User: What surface does this nanobody cover on its target, a bacterial DUF3253 domain-containing protein?

Target: MKPAESTIRATIASLLKERGLGKTICPSEVARAIAGDTRRDWEPWMQQVRDTAAAMADEGSLQVTQRGHAVNAATAKGPIRLRLR

Starting binder: QVQLQESGGGSVQAGGSLRLSCVASGSISGINSMDWYRQAPGKQRELVAGILRRGVTLYGDFVKGRFTISRDNAKNTVYLQMDSLKPEDTAVYYCAAIRFVTPTSEIEYWGHGTQVTVSS

In silico complex, binder last:
Amino acid sequence: MKPAESTIRATIASLLKERGLGKTICPSEVARAIAGDTRRDWEPWMQQVRDTAAAMADEGSLQVTQRGHAVNAATAKGPIRLRLR
Amino acid sequence: QVQLQESGGGSVQAGGSLRLSCVASGSISGINSMDWYRQAPGKQRELVAGILRRGVTLYGDFVKGRFTISRDNAKNTVYLQMDSLKPEDTAVYYCAAIRFVTPTSEIEYWGHGTQVTVSS
Repeated sequence: MKPAESTIRATIASLLKERGLGKTICPSEVARAIAGDTRRDWEPWMQQVRDTAAAMADEGSLQVTQRGHAVNAATAKGPIRLRLR
Repeated sequence: QVQLQESGGGSVQAGGSLRLSCVASGSISGINSMDWYRQAPGKQRELVAGILRRGVTLYGDFVKGRFTISRDNAKNTVYLQMDSLKPEDTAVYYCAAIRFVTPTSEIEYWGHGTQVTVSS
């Protein structure tokens, strides 16, 4: 597993555990945790965060929704929410 | 350009505790993550714990609350408090620093490792 993917997976798990059961985060929270708060620094991370979230959903560890409906994080357009399953 | 020096390894009985330290020096301003990895004989190197620049902590699944990573930014030092140690925790523990140049390109800096041995 690539270091970036491993870091993203662990970051998603850590942020959601801290947030509490039933709560959600968005991909940009993950990107900012890794790369910092400057948009130029975190924005390039967004697609890899979405791709990783999609892989976690396929494995059954994560739920990805948009407007309350399950979506594919890698391809969905617009804001999405991540939740531990 | 980044040097990492681990300390605090040793031998303990099962149920015991150890505290590992990793001091970073050199060009450390670009580091995104400071991590502990371990490698037991015949096994692949695996993530134990990490701490991101913003302070988010990461743990490998096997840790199950037994280890705690922390950081002292004034000393450029990262600590791993290891409690409730088991013989299966026996490994060489490595400090690592990761600088992400891009999401697909990184520079990794590694310490020399410190041995942890847990007897039954």

Advisor: It covers a mostly helical patch, running along target P3 to L15 and across A33, I34, P44 and W45, chiefly using its CDR2 and CDR3 loops. Numbering is sequential along each chain, with no antibody scheme. Every structure here is a computational estimate, as is every gain, loss or unchanged result.

User: The first trial is L52W, in CDR2. What happens?

Advisor: Binder L52 rests against target A33 and I34. With tryptophan there, predicted affinity is far lower, and the binder cannot be placed reliably. The large ring probably does not fit where leucine does. The starting design remains the current lead.

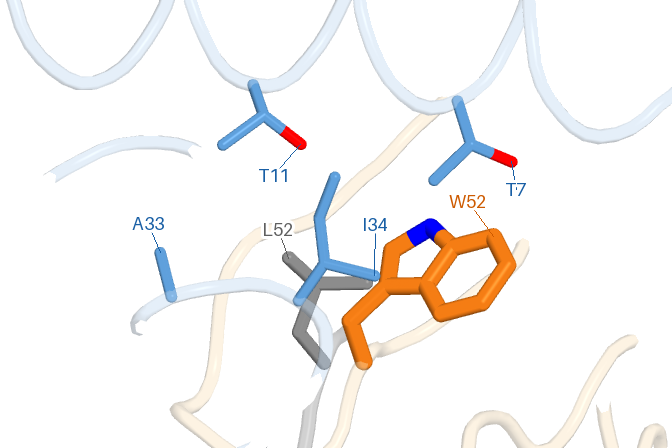
L52W is shown with target T7, T11, A33 and I34, with the old side chain gray, the new one orange and target residues blue. In every panel, a dashed line is a polar contact in that particular model; a bond that most other predictions lack is treated as absent in the text.

User: What about E106F, in CDR3?

Advisor: The glutamate lies against target P3. Predicted affinity is about the same after the swap, which is not kept. Phenylalanine finds no lasting contact, so its added hydrophobic surface seems to go unused.

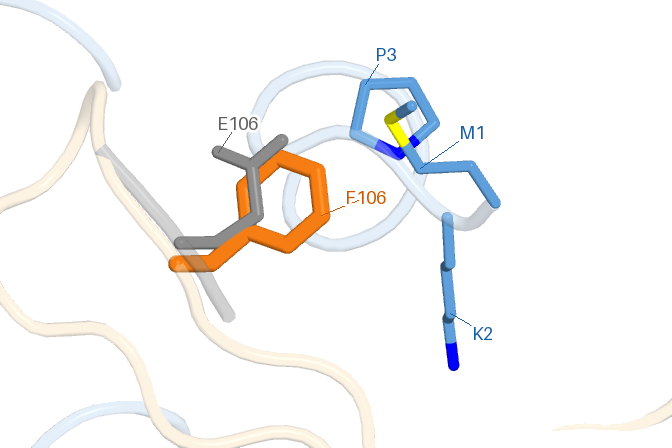
E106F is shown with target M1, K2 and P3.

User: And R54T together with T57K?

Advisor: In CDR2, R54 touches target A33, while the backbone of T57 hydrogen-bonds to target S14. The pair is predicted to bind far better and becomes the current lead. T54 still touches A33 and adds a hydrogen bond to its backbone, and K57 keeps the S14 bond. Binder E108 now reaches target P3, while binder N32 and F100 lose their hold on target I34. The new threonine bond may explain the gain, though this trial cannot separate the swaps.

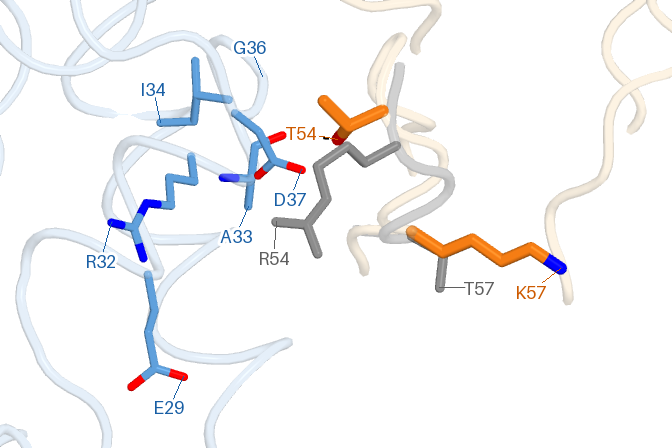
R54T and T57K are shown with target E29, R32, A33, I34, G36 and D37.

User: How does F100D fare?

Advisor: F100, in CDR3, sits against target P3, A4, T7 and W45. The aspartate version is far inferior by the score and yields no dependable model of the complex. A short, charged group is probably a poor partner for this largely nonpolar patch.

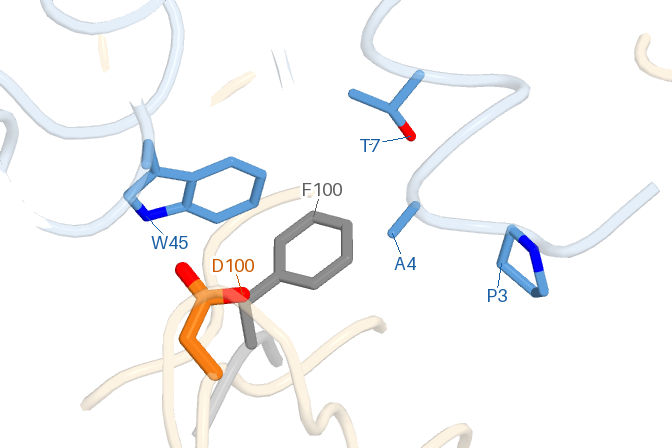
F100D is shown with target P3, A4, T7 and W45.

User: And F100W?

Advisor: This replaces the same ring on target P3, A4, T7 and W45. Predicted affinity is lower, so F100 stays. Tryptophan keeps those partners, and binder R53 gains a hydrogen bond to the backbone of target A35, so the contacts do not explain the drop.

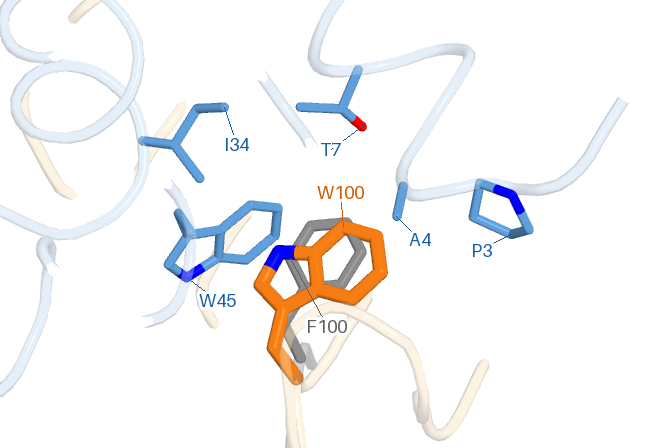
F100W appears beside target P3, A4, T7, I34 and W45.

User: What does F100I with E108W do?

Advisor: F100 covers that same patch, and E108, also in CDR3, touches target P3. Together the swaps are predicted to bind far worse. Isoleucine reaches only target W45, while W108 stays on P3. Binder R53 and E106 gain hydrogen bonds to the target backbone at A35 and A4, respectively. Losing the ring's broad coverage is a plausible cost, but W108 may contribute.

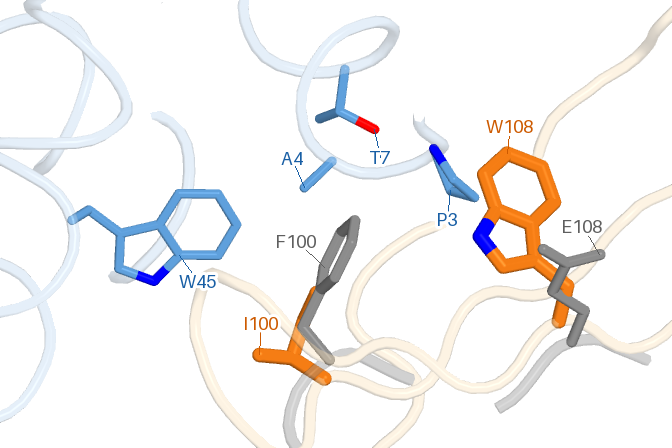
F100I and E108W are shown with target P3, A4, T7 and W45.

User: What about E106T?

Advisor: E106 still lies against target P3. Threonine is superior by the score and joins the current lead. It only grazes target A4, but binder L47, L58 and I98 gain contacts with target S6, T7 and P3, respectively, while F100 leaves P3. Since phenylalanine also removes the charge without a benefit, the smaller side chain may be what lets the binder settle.

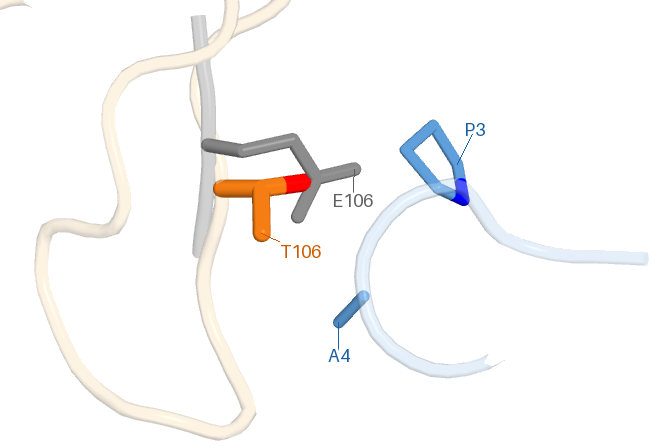
E106T is shown with target P3 and A4.

User: How does P103T turn out?

Advisor: This CDR3 proline nestles against target P44, W45 and Q48. Predicted affinity is lower with threonine. It still touches P44 and W45, and its backbone hydrogen-bonds to Q48, so the loss may lie in proline's ability to hold the loop's shape.

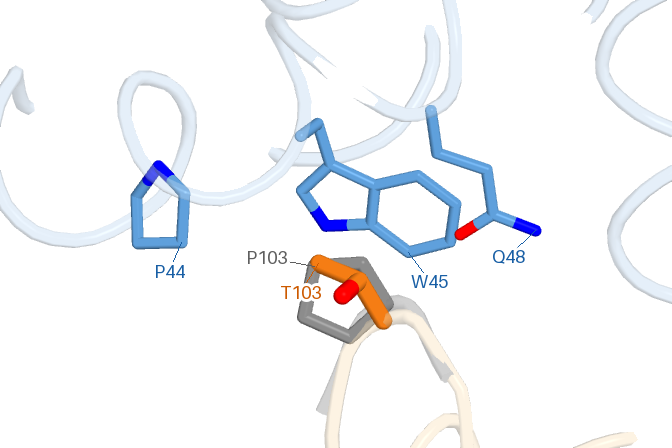
P103T is shown with target P44, W45 and Q48.

User: And P103V with E108D?

Advisor: P103 meets target P44, W45 and Q48, and E108 meets target P3. This design is far inferior by the score. Valine keeps proline's partners, but the shorter D108 has no stable contact. Binder L47 leaves target S6, and binder D61 gains a salt bridge to target K17. A looser loop and the shorter reach could both matter.

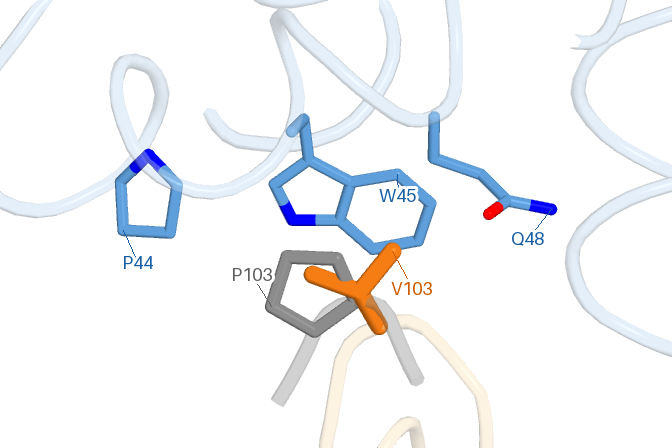
P103V is shown with target P44, W45 and Q48.

User: What happens with V56W?

Advisor: In the current lead, this CDR2 valine touches target A33. Predicted affinity is higher with tryptophan, and the swap is carried forward. W56 keeps A33 and spreads over target S14, L15 and E18. Its broad ring probably bridges helical surfaces that valine is too small to span.

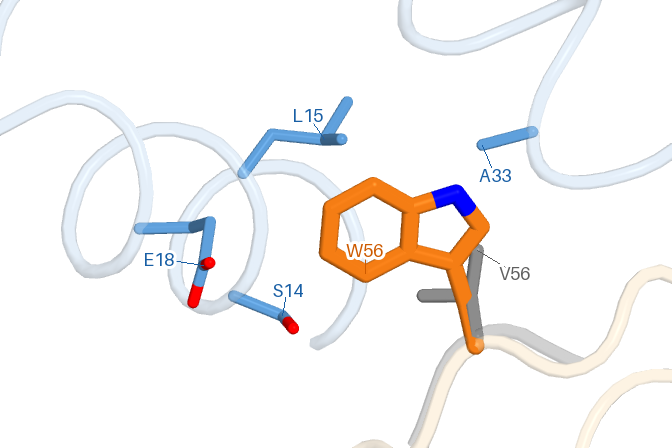
V56W is shown with target S14, L15, E18 and A33.

User: What about another tryptophan, I98W?

Advisor: I98, in CDR3, leans on target P3. The variant is predicted to bind far worse. W98 touches target P3, A4, T7 and W45 and hydrogen-bonds to T7, but binder F100 loses T7 and binder K57 loses its bond to target S14. The added bulk seems to gain its contacts by disturbing existing ones.

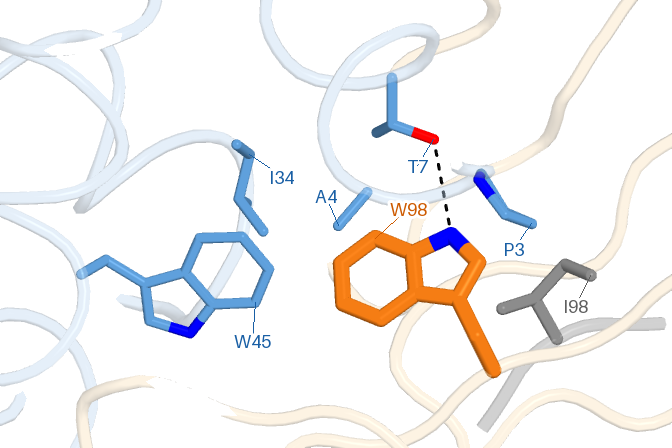
I98W appears beside target P3, A4, T7, I34 and W45.

User: And I98V with E108Y?

Advisor: Both original residues touch target P3. Predicted affinity is far lower for the pair. V98 makes no consistent contact, Y108 stays on P3 and binder T106 joins it there, while binder L47 loses target S6. Valine may be too short, although the tyrosine could share the blame.

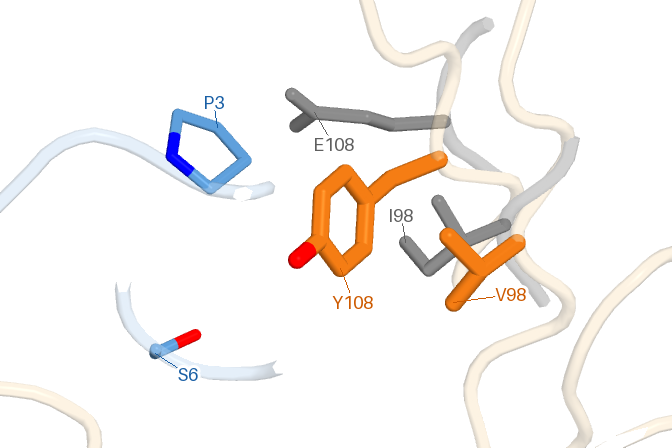
E108Y and I98V are shown with target P3 and S6.

User: How does T54N with P103T do?

Advisor: T54 hydrogen-bonds to the backbone of target A33. P103 rests on target P44 and W45, with its backbone now bonded to Q48. By the score, the combination is far inferior. N54 only brushes A33, and T103 only brushes P44. Binder W56 leaves A33 and hydrogen-bonds to target S14, while binder L52 picks up A33. Both loops appear to loosen their grip at once.

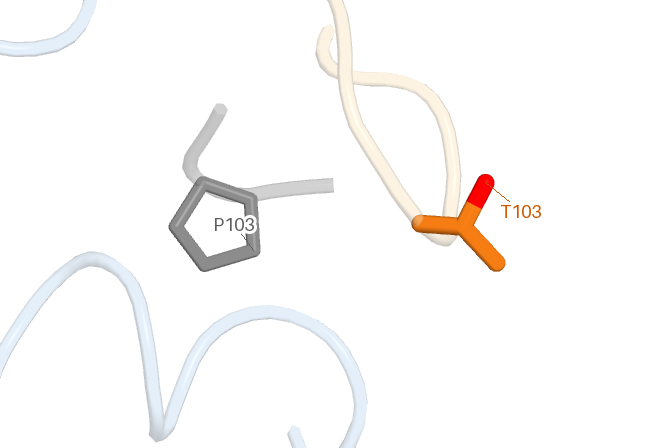
P103T is shown with the old binder laid onto the new pose and no target residue near enough to draw.

User: What does P103L do alone?

Advisor: It replaces the same proline at target P44, W45 and Q48. Predicted affinity is far lower. Leucine retains only P44, which suggests that hydrophobicity cannot stand in for proline's compact ring and restricted backbone.

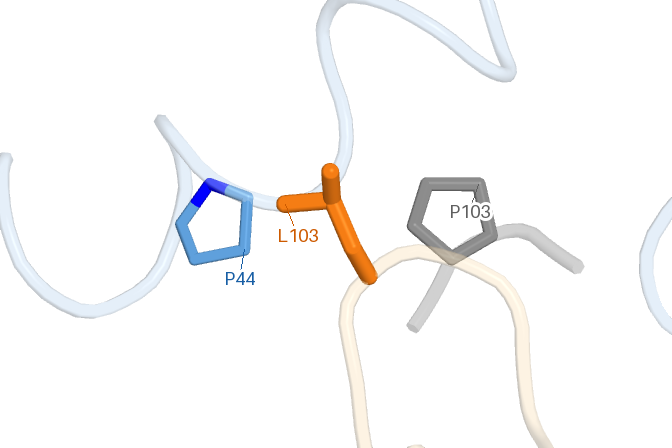
P103L is shown with target P44, the old binder laid onto the new pose.

User: And W56F with P103F?

Advisor: W56 spans target S14, L15, E18 and A33, while P103 holds target P44, W45 and Q48. The result is predicted to bind far worse. F56 trades E18 for target T11, F103 loses W45, and the backbone bond to S14 passes from binder K57 to Y59. The other proline swaps make position 103 the likelier culprit, but W56F is not tested alone.

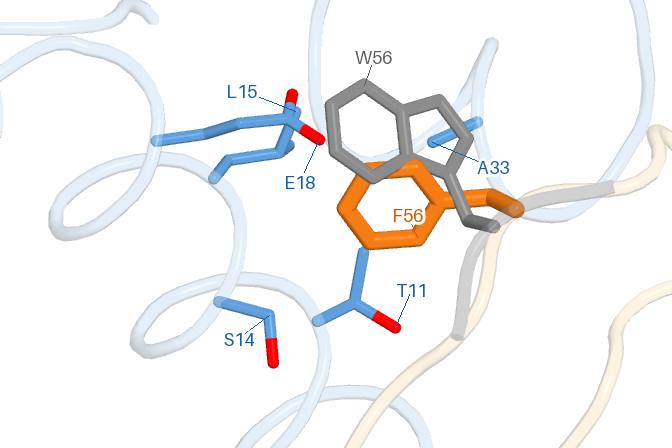
W56F is shown with target T11, S14, L15, E18 and A33.

User: What about Y59F with F100G?

Advisor: Y59, in CDR2, skims target A10, and F100 covers target A4, T7 and W45. This pair is far inferior by the score. F59 has no settled contact, and G100 hardly reaches W45. Binder L47, K57 and P103 lose target S6, S14 and W45, respectively, although binder N32 gains W45 and binder Y37 gains target P3 and S6. Removing the F100 ring probably drives this rearrangement, though Y59F may play a part.

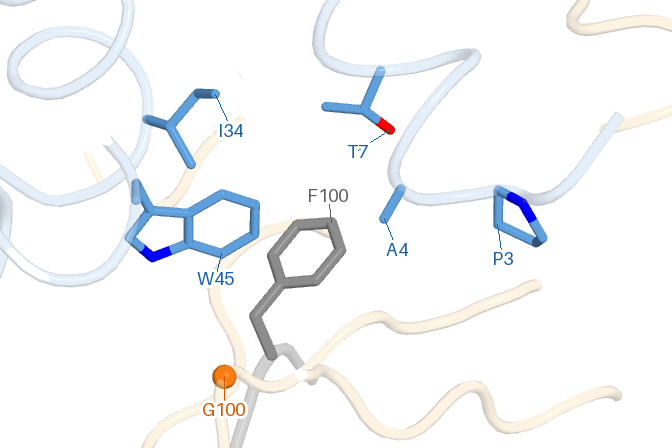
F100G is shown with target P3, A4, T7, I34 and W45.

User: How does T54W fare?

Advisor: T54 touches target A33 and hydrogen-bonds to its backbone. Tryptophan is predicted to bind worse. It bonds to the backbone of target I34 instead and lies over A35 and G36. Those contacts apparently do not repay the loss of threonine's close fit at A33.

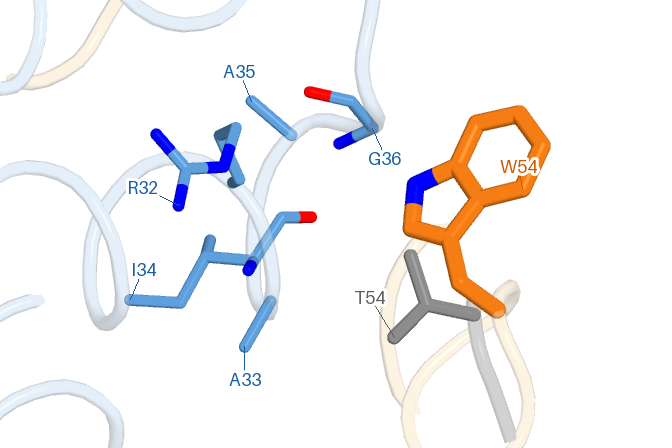
T54W is shown with target R32, A33, I34, A35 and G36.

User: And T54V?

Advisor: Threonine both touches and hydrogen-bonds to target A33, and valine has nearly its shape, with a methyl in place of the hydroxyl. Predicted affinity is lower. V54 keeps the contact but loses the bond, which suggests that the hydroxyl itself is useful.

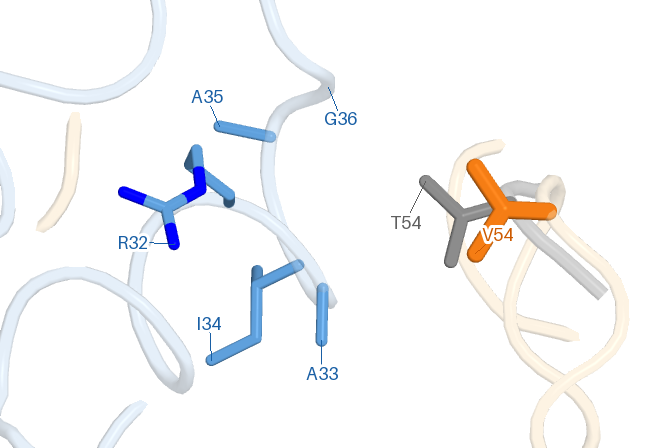
T54V appears beside target R32, A33, I34, A35 and G36.

User: What happens with L58Y?

Advisor: L58, in CDR2, lies along target A10 and T11. Tyrosine is inferior by the score. It keeps only A10, and binder L47 loses target S6, although binder W56 gains a hydrogen bond to target S14 and T106 settles on target A4. The longer, flatter side chain probably fits this helix face less snugly.

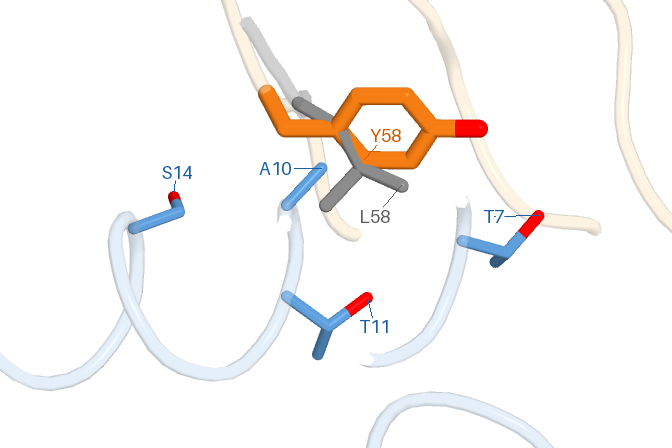
L58Y is shown with target T7, A10, T11 and S14.

User: Which design is best overall?

Advisor: It is the one carrying R54T, V56W, T57K and E106T. It is predicted to bind far better than the start, and its interface is modelled with confidence.

Final binder: QVQLQESGGGSVQAGGSLRLSCVASGSISGINSMDWYRQAPGKQRELVAGILRTGWKLYGDFVKGRFTISRDNAKNTVYLQMDSLKPEDTAVYYCAAIRFVTPTSTIEYWGHGTQVTVSS

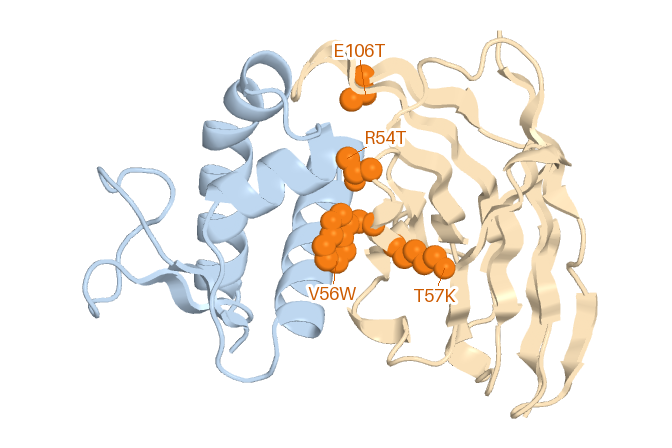
The whole final complex is shown with the target pale blue, the binder pale orange and the side chains that differ from the start as orange spheres.

User: So what does this target want from a binder?

Advisor: In CDR2, the predictions favor a small hydrogen-bonding threonine at 54 against target A33, and a broad tryptophan at 56 reaching across target S14, L15, E18 and A33. They prefer leucine to the aromatics tried at 52, on target I34, and at 58, on target A10 and T11. Position 57 holds target S14 through its backbone, so the value of lysine itself is unsettled.

In CDR3, they favor phenylalanine at 100 against target A4, T7 and W45, proline at 103 against target P44, W45 and Q48, and a small threonine at 106. Binder I98 and E108 on target P3, with framework L47 on target S6, complete the interface.

The predictions argue against tryptophan at 52, 54 or 98, and against replacing F100 or P103. Extra contacts alone are a poor guide here: added bulk is favored at 56, where it extends coverage while leaving the binder's other contacts in place.